# Mutating a minibinder against a Chloroflexota nucleotidyltransferase

The target was a nucleotidyltransferase from Chloroflexota, or possibly one domain of that protein.

Target sequence: MDADISIPKAQITKFCRSNHITRLALLGDTVPDYYPGETRVKVFVEFDPEHIPGLAFFRMQRELGEILGHSVDLHSPGGMRSSFWPQALAEAEEIYAA

Starting minibinder, 92 residues: SPDEEREILAKEALEKILSSALKEGLIDEDRKNKIKNIFMADDPDTDELSKEDVKILISVSEKVIEKEKDPRKKVVLRIILFIFFDEFLAKQ

The two are predicted to dock like this:
């Protein structure tokens, strides 16, 4: 374990239920940062297909960062076209699953 | 904060995409306003958004992204493109 990070599971569970998130996982270094030189926590979420968000996705990114105490780069299946994603997801640390 | 800035940029990016589509004659004002309201909602009604609308938005987004020089705005535009392209079309 490269860090003693206490994940606030009760807050994550409430956040996921409130936003119709069915799966939430921490991504590793195989996923590029959104901005070179700005390392943020990379998080994968999967949504209930009946409740796909619009711009609320960006609010969720901010709110999740507040919960985790670290800035977040949020990812979802919609942007996963690069060949690194299957391995990135296989290595992801799942925090919540509905 | 930087995350609040991303939310502001996202709203501005959506407006830019829609304004560009309107200027190109691909949508009219009523359709622009309907699409804007769908994406601004916390829980959008995707049944109100056609595949043709999404394809128009993707095409316009790609043009807007190509012209954008600010890397922070480019990232926001690409995230919006992914929401329009993969999340909404995959539901179809």
């Amino acid at each position: 374990m490269d860090a003693d990070i206490s994940i606030p599971k009760a807050q994550i569970t409430k956040f996921c239920r409130s936003n119709h998130i069915t799966r939430l996982a921490l991504l590793g270094d195989t996923v590029p940062d959104y901005y070179p030189g700005e390392t943020r926590v990379k998080v994968f979420v999967e949504f209930d297909p009946e409740h796909i968000p619009g711009l609320a996705f960006f609010r969720m990114q901010r709110e999740l960062g507040e919960i985790l105490g670290h800035s977040v780069d949020l990812h979802s299946p919609g942007g996963m076209r690069s060949s690194f994603w299957p391995q990135a997801l296989a290595e992801a640390e799942e925090i919540y699953a509905a | 904060s930087p995350d609040e800035e991303r939310e502001i940029l996202a709203k501005e990016a959506l407006e830019k995409i829609l304004s560009s589509a309107l200027k190109e004659g691909l949508i009219d004002e009523d359709r622009k306003n309907k699409i804007k309201n769908i994406f601004m909602a916390d829980d959008p009604d995707t049944d109100e958004l056609s595949k043709e609308d999404v394809k128009i938005l993707i095409s316009v987004s790609e043009k807007v992204i190509e012209k954008e020089k600010d890397p922070r705005k480019k990232v926001v535009l690409r995230i919006i493109l992914f929401i329009f392209f993969d999340e909404f079309l995959a539901k179809q």

The site centered on a target helix bearing the hydrophobic Leu55, Phe57 and Phe58, followed by the positively charged Arg59 and Arg62. Around it lay target Tyr34 and Tyr35, a loop running through Ile52 and Pro53, and a stretch around Gly78. The binder met this surface mainly with helices 1 and 4, helped by helix 2 and the loop after it.

All structures and binding effects described here are computed estimates that only experiments could confirm. Each variant was made from, and compared with, the best design so far, called the reference.

## R72K+I79P+D86Y

These three mutations in helix 4 were computed to be unfavorable. Binder Ile79 had rested against target Tyr34, Phe57 and Phe58, whereas proline reached only Phe58. Proline also lacks the backbone NH that a helix uses for hydrogen bonding. Binder Lys72 lost the arginine's hold on target Tyr35, and binder Tyr86 replaced a salt bridge to target Arg81 with packing against Gly78 and Arg81. This variant alone could not show which change was costly.

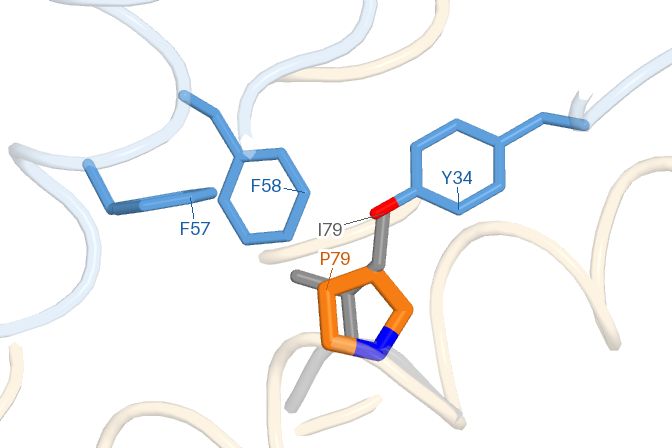
I79P beside target Tyr34, Phe57 and Phe58, with the old side chain in gray, the new one in orange and target residues in blue. These views use one predicted model apiece and draw its polar contacts as dashes; the text counts only contacts that most of the models share.

## I79Y+I83Q

Predicted binding was much weaker with I79Y+I83Q. Despite its size, binder Tyr79 contacted only target Phe58, giving up Tyr34 and Phe57. One turn along helix 4, Gln83 stayed against target Phe57 and added hydrogen bonds to target Ser76. Polar groups must shed water to enter an interface, so the new bonds may have been a poor trade for two well-fitted isoleucines.

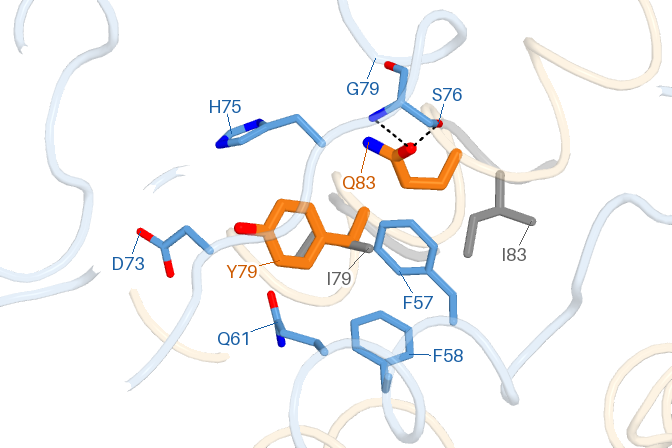
I83Q and I79Y with nearby target residues, including Phe57, Phe58 and Ser76.

## A10Y

A10Y, in helix 1, was computed to be strongly unfavorable. The alanine's methyl group had sat directly against target Phe58, and with tyrosine there the binder could no longer be placed reliably. The likely explanation is that the space was too small for a ring.

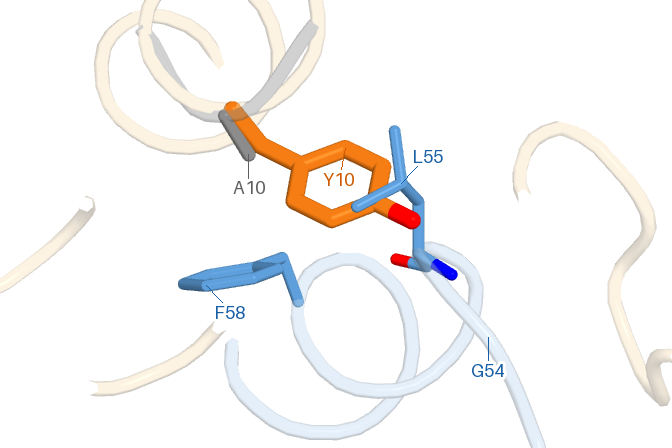
A10Y laid onto the earlier design's pose, near target Gly54, Leu55 and Phe58.

## E7Q

E7Q weakened predicted binding. From helix 1, binder Glu7 had lain along target Phe58, Arg59 and Arg62, forming a salt bridge with Arg62. Glutamine kept only the Phe58 contact, and the bridge from binder Asp86 to target Arg81 also disappeared. Because glutamine is nearly the same shape as glutamate but neutral, the charge probably mattered.

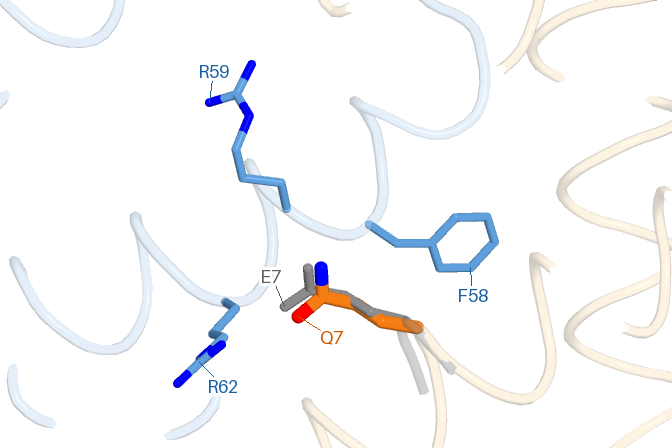
E7Q beside target Phe58, Arg59 and Arg62.

## K11R

K11R left predicted binding essentially unchanged. Binder Lys11, in helix 1, only grazed target Leu55, while arginine settled against it with the same positive charge. The closer contact brought no evident benefit, and the mutation was not kept.

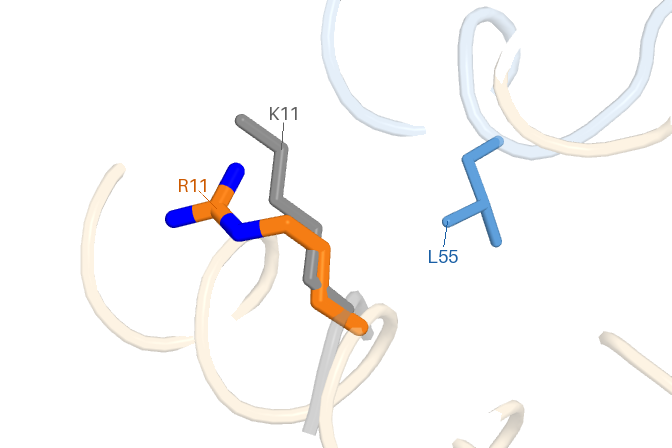
K11R next to target Leu55.

## E7Q+F82V+F88A

This combination was computed to be highly unfavorable, and it yielded no trustworthy arrangement of the complex. Besides neutralizing binder Glu7 again, it shrank two helix 4 residues: Phe82, which had lain on target Gly79, and Phe88, which had skimmed target Pro53. The loss exceeded that of E7Q alone, suggesting that removing one or both rings added to the damage.

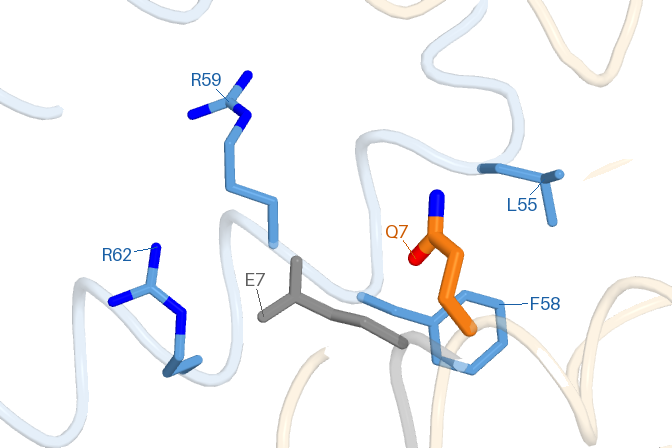
E7Q with target Leu55, Phe58, Arg59 and Arg62.

## M40I+D86L

Predicted binding stayed about level with M40I+D86L. In helix 2, Ile40 drew back from target Leu55, which methionine had contacted. Binder Leu86 exchanged the salt bridge to target Arg81 for hydrophobic contact with target Phe47 and Ile52, while neighboring binder Glu87 lost its hydrogen bonds to target Ser76 and Gly78. Gains and losses may have cancelled, and the starting design remained the reference.

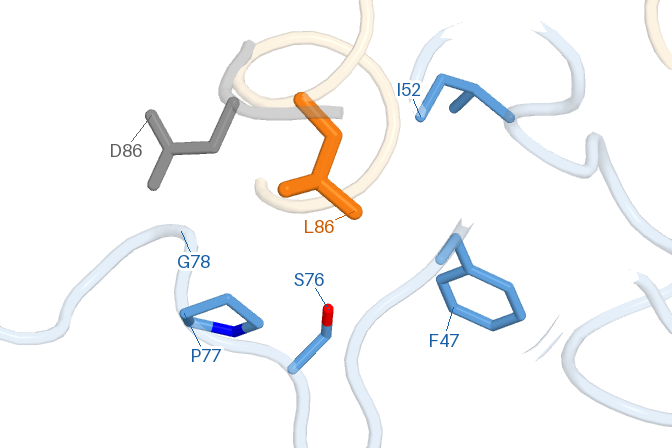
D86L, with the old binder laid onto the new pose, near target Phe47, Ile52 and Ser76 to Gly78.

## D86Y

On its own, D86Y was computed to be favorable and became part of the reference. The local contacts did not explain this, since binder Tyr86 lost the salt bridge to target Arg81 and found no consistent partner. Elsewhere, binder Lys11 gained contact with target Leu55, and binder Phe39 and Thr46 with target Ile52, although other contacts lapsed. The result pointed to R72K, I79P or both as the liability in R72K+I79P+D86Y.

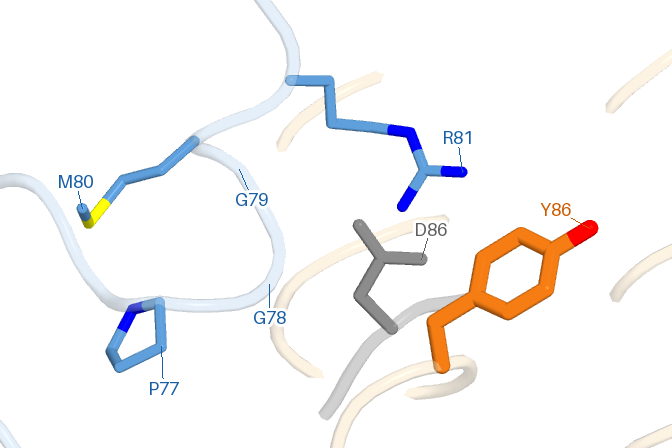
D86Y beside the target stretch from Pro77 to Arg81.

## K51I+R78I

Predicted binding grew stronger with K51I+R78I, and both mutations were carried forward. Neither binder position, 51 in helix 3 or 78 in helix 4, held a steady contact with the target before or after. Among the shifts elsewhere, binder Ala10 reached target Leu55 and binder Asp43 regained a hydrogen bond to target His51. Removing two positive charges may have suited this arginine-bearing site, or the isoleucines may have improved the binder's own packing.

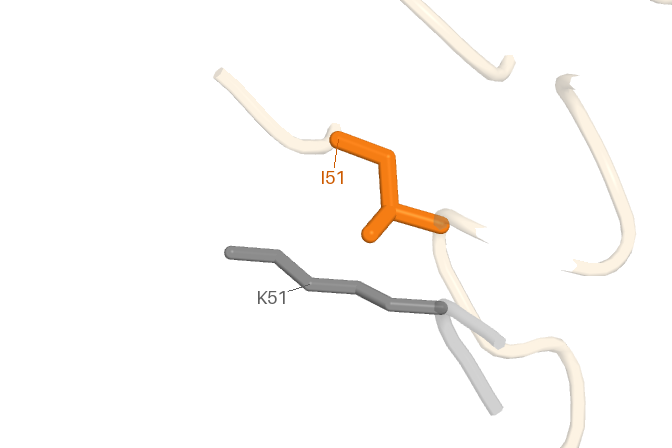
K51I, with no target residue close enough to be drawn.

## D42E+P71N

The pair D42E+P71N gave weaker predicted binding. In the binder's loop, Glu42 preserved the aspartate's salt bridge to target Arg59. In helix 4, Asn71 scarcely reached target Tyr35, on which proline had rested, and binder Ala10 and Ile80 both lost contact with target Leu55. Looser hydrophobic packing was a plausible cause, though the two mutations were not separated here.

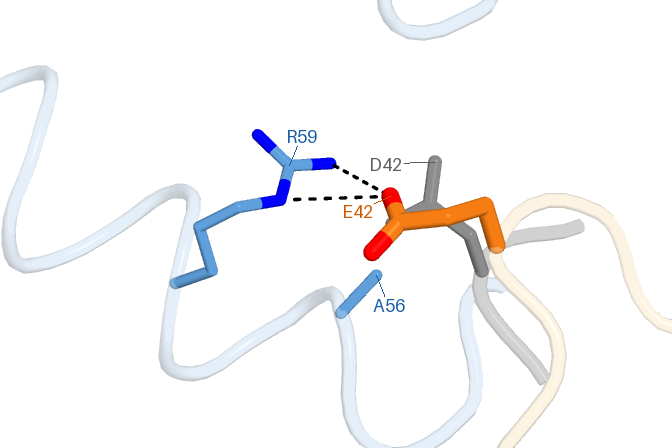
D42E near target Ala56 and Arg59.

## R6N+F82H+F85R

Together, these mutations were computed to be favorable, and the variant became the reference. Binder Arg6, in helix 1, had formed salt bridges with target Glu38 and Asp73 but also sat close to the like-charged target Arg40. The shorter, neutral asparagine made only glancing contacts.

In helix 4, His82 kept the phenylalanine's packing against target Tyr34, Gly78 and Gly79 and added a hydrogen bond to Tyr34, while binder Arg85 largely withdrew from target Gly78. Binder Ile78 and Ile79 gained contacts with target Tyr34 and Tyr35, respectively. Relief of charge repulsion and a better fit at the tyrosines could both have contributed.

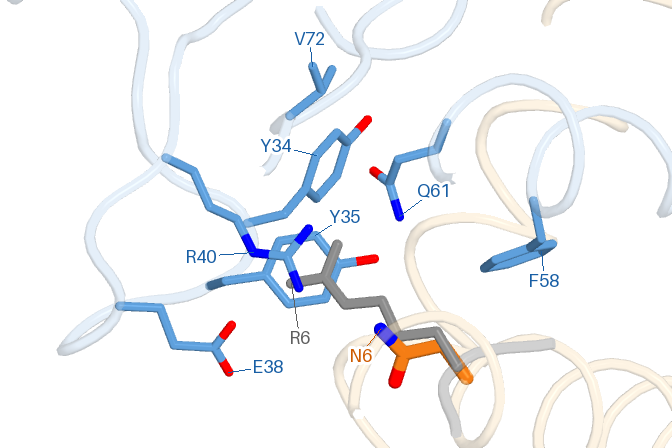
R6N among target residues including Tyr35, Glu38, Arg40 and Gln61.

## D43N

D43N made little difference to predicted binding and was not adopted. Binder Asp43 had hydrogen-bonded to target His51, whereas asparagine merely brushed target His20 and His51. That loop bond was apparently worth little, perhaps because water could replace it.

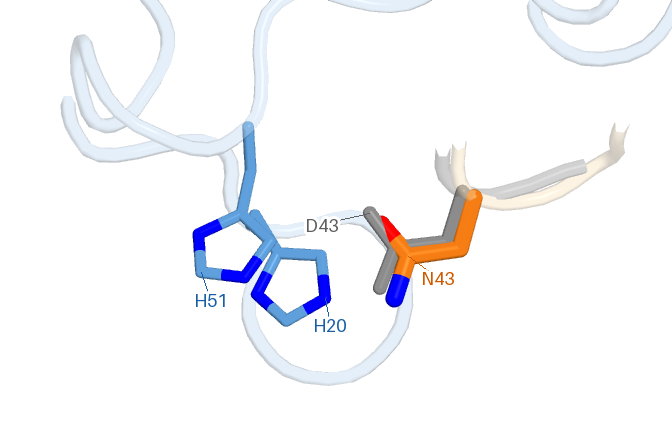
D43N beside target His20 and His51.

## A10Q+V75L+R85L

Binding was predicted to be weaker for A10Q+V75L+R85L. Binder Leu75 kept the valine's contacts with target Tyr34 and Tyr35, and binder Leu85 settled on target Gly78. The losses clustered in helix 1: Gln10 no longer reached target Leu55, binder Asp3 lost its salt bridge to target Arg40, and binder Glu7 came away from target Phe58 and Arg59. As with A10Y, a larger residue at position 10 may have displaced the helix, though A10Q was not tested alone.

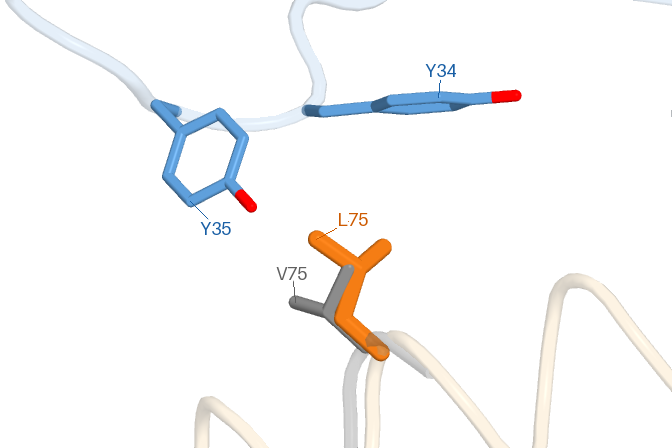
V75L against target Tyr34 and Tyr35.

## Y86V

Y86V was computed to be unfavorable. Binder Tyr86 had lacked a steady partner when introduced, but in the current reference it lay against target Phe47, Ile52, Ser76 and Pro77 and hydrogen-bonded to the Phe47 backbone. Valine retained only Ile52 and Pro77, probably because it lacked the tyrosine's reach and hydroxyl group. A residue's modelled role can thus change as the design around it changes.

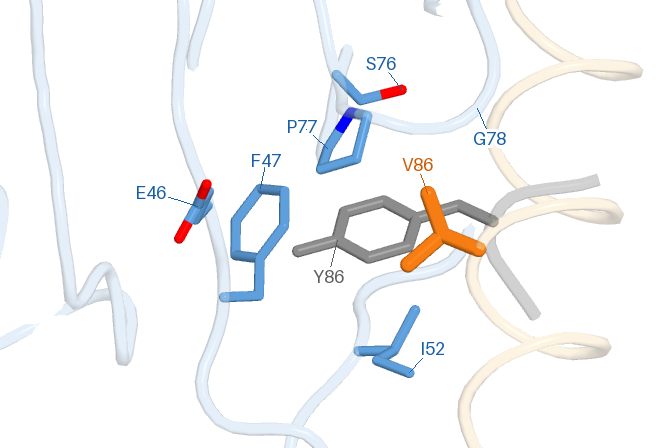
Y86V with target residues including Phe47, Ile52, Ser76 and Pro77.

## E7K+F39V+I79Y

Predicted binding was far weaker with this trio, and no dependable binding geometry emerged. Binder Lys7 put a positive charge where glutamate had paired with target Arg62. Binder Val39 replaced a phenylalanine that lay on target Gly54 and shared a backbone hydrogen bond with target Leu55. Binder Tyr79 brought a ring to the spot where isoleucine had fitted among the target's aromatic residues. Earlier variants cast suspicion on positions 7 and 79, but any of the three could have contributed.

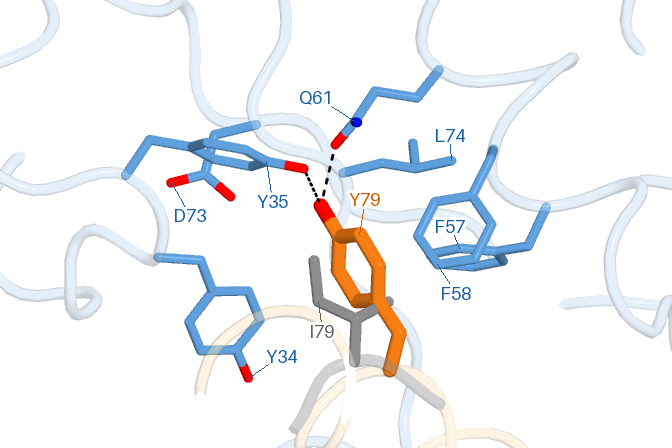
I79Y among target residues including Tyr34, Tyr35, Phe57 and Phe58.

## P44L

The loop mutation P44L was computed to be neutral and was left behind. Leucine rested on target Pro53 just as proline had, suggesting that either nonpolar side chain would serve. The hydrogen bond from binder Asp43 to target His51 again vanished without evident cost.

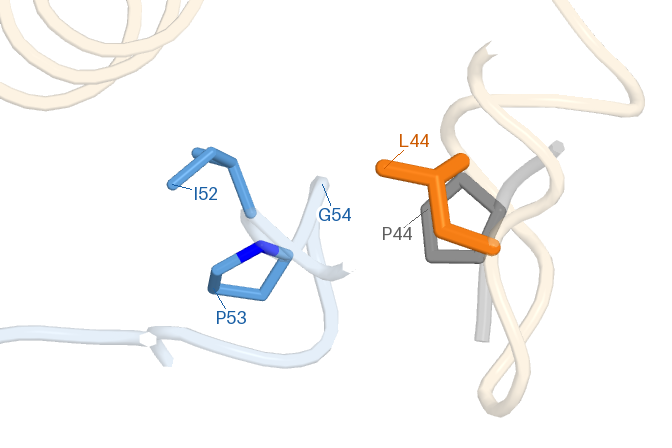
P44L beside target Ile52, Pro53 and Gly54.

## K11G+L89V

K11G+L89V had no clear effect on predicted binding, so the reference stood. Binder Gly11 gave up most of the lysine's contact with target Leu55. In helix 4, Val89 lost the leucine's faint contacts with target Pro77, Gly78 and Ser82. Neither original side chain appeared essential.

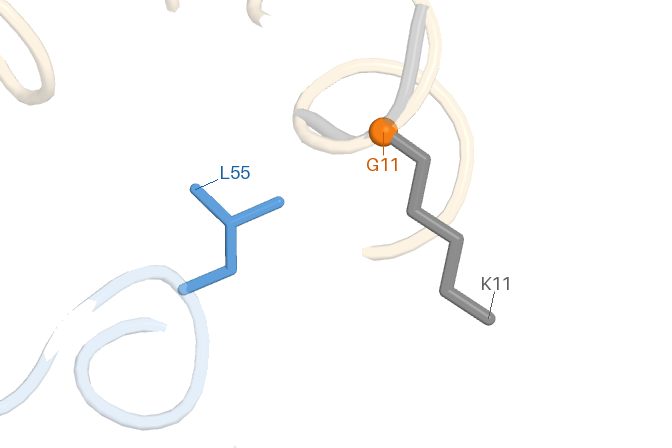
K11G next to target Leu55.

## K11I+D43E+E87Y

Predicted binding was about the same with K11I+D43E+E87Y, which was not retained. Binder Ile11 hardly reached target Leu55, and binder Glu43 hydrogen-bonded to target His20 instead of His51. Where binder Glu87 had simply leaned on target Ile52, tyrosine also bonded to that residue's backbone and covered target Pro53. These gains may have been offset as binder Ile78 and Ile79 lost contact with target Tyr34 and Tyr35, respectively.

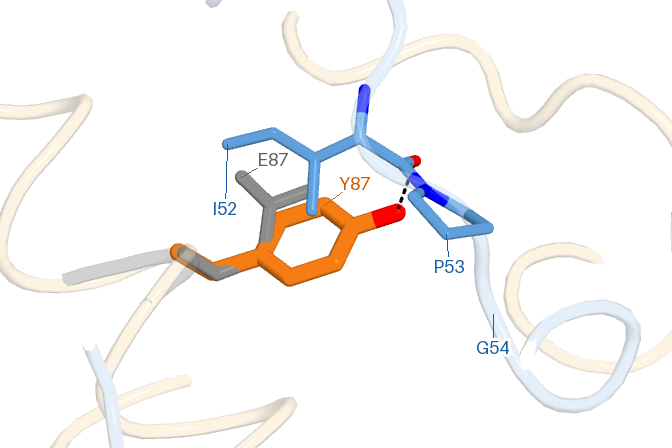
E87Y beside target Ile52, Pro53 and Gly54.

## D3V+D42E

D3V+D42E was computed to be roughly neutral and was not kept. In helix 1, Val3 stayed against target Arg62 but lost the aspartate's salt bridge to target Arg40, which therefore seemed dispensable. Binder Glu42 again maintained the bridge to target Arg59, hinting that P71N had been the costlier part of D42E+P71N.

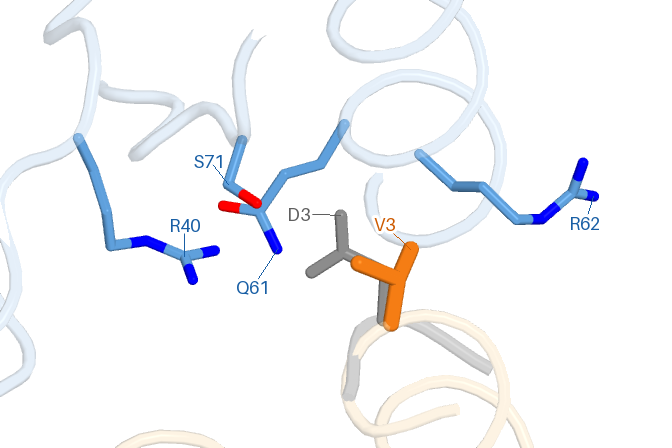
D3V near target Arg40, Gln61, Arg62 and Ser71.

## The final design: R6N+K51I+R78I+F82H+F85R+D86Y

The best design combined D86Y, K51I+R78I and R6N+F82H+F85R. Its predicted binding was much stronger than that of the starting design, and its interface was modelled with confidence.

Final sequence: SPDEENEILAKEALEKILSSALKEGLIDEDRKNKIKNIFMADDPDTDELSIEDVKILISVSEKVIEKEKDPRKKVVLIIILHIFRYEFLAKQ

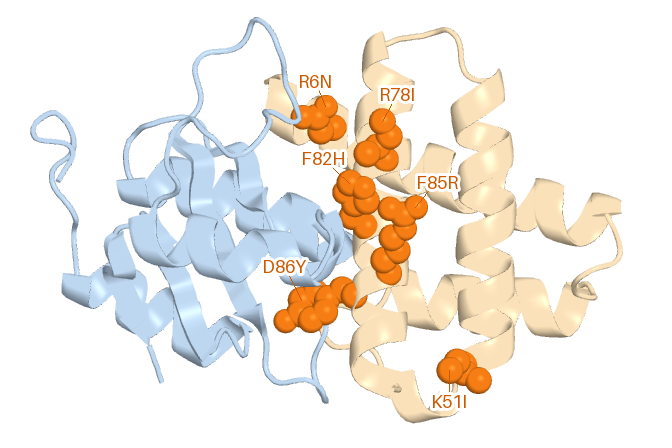
The final complex, with the target in pale blue, the binder in pale orange and the side chains that differ from the start as orange spheres.

## What this target wants from a binder

The predictions favored compact hydrophobic side chains over target Leu55, Phe57 and Phe58: a small alanine at binder position 10 and isoleucines at 79 and 83. Binder Leu14, Val76 and Ile80 completed this patch but were never mutated. Beside it, the predictions favored a glutamate at binder position 7 to pair with target Arg62, while either acidic residue at 42 could bridge to target Arg59.

Farther along helix 4, tyrosine was preferred at binder position 86, where it came to reach target Phe47 and Ile52. Histidine at 82, asparagine at 6, arginine at 85 and isoleucines at 51 and 78 were favored only as members of groups. Binder positions 3, 11, 43, 44, 87 and 89 tolerated the substitutions tried.

The computed results argued against bulk at position 10, loss or reversal of the charge at 7, and valine at 86. Proline or tyrosine at 79 also looked risky, though each was tested only alongside other mutations. Extra hydrogen bonds did not reliably strengthen predicted binding, and preserving the close fit around target Phe58 appeared to matter more.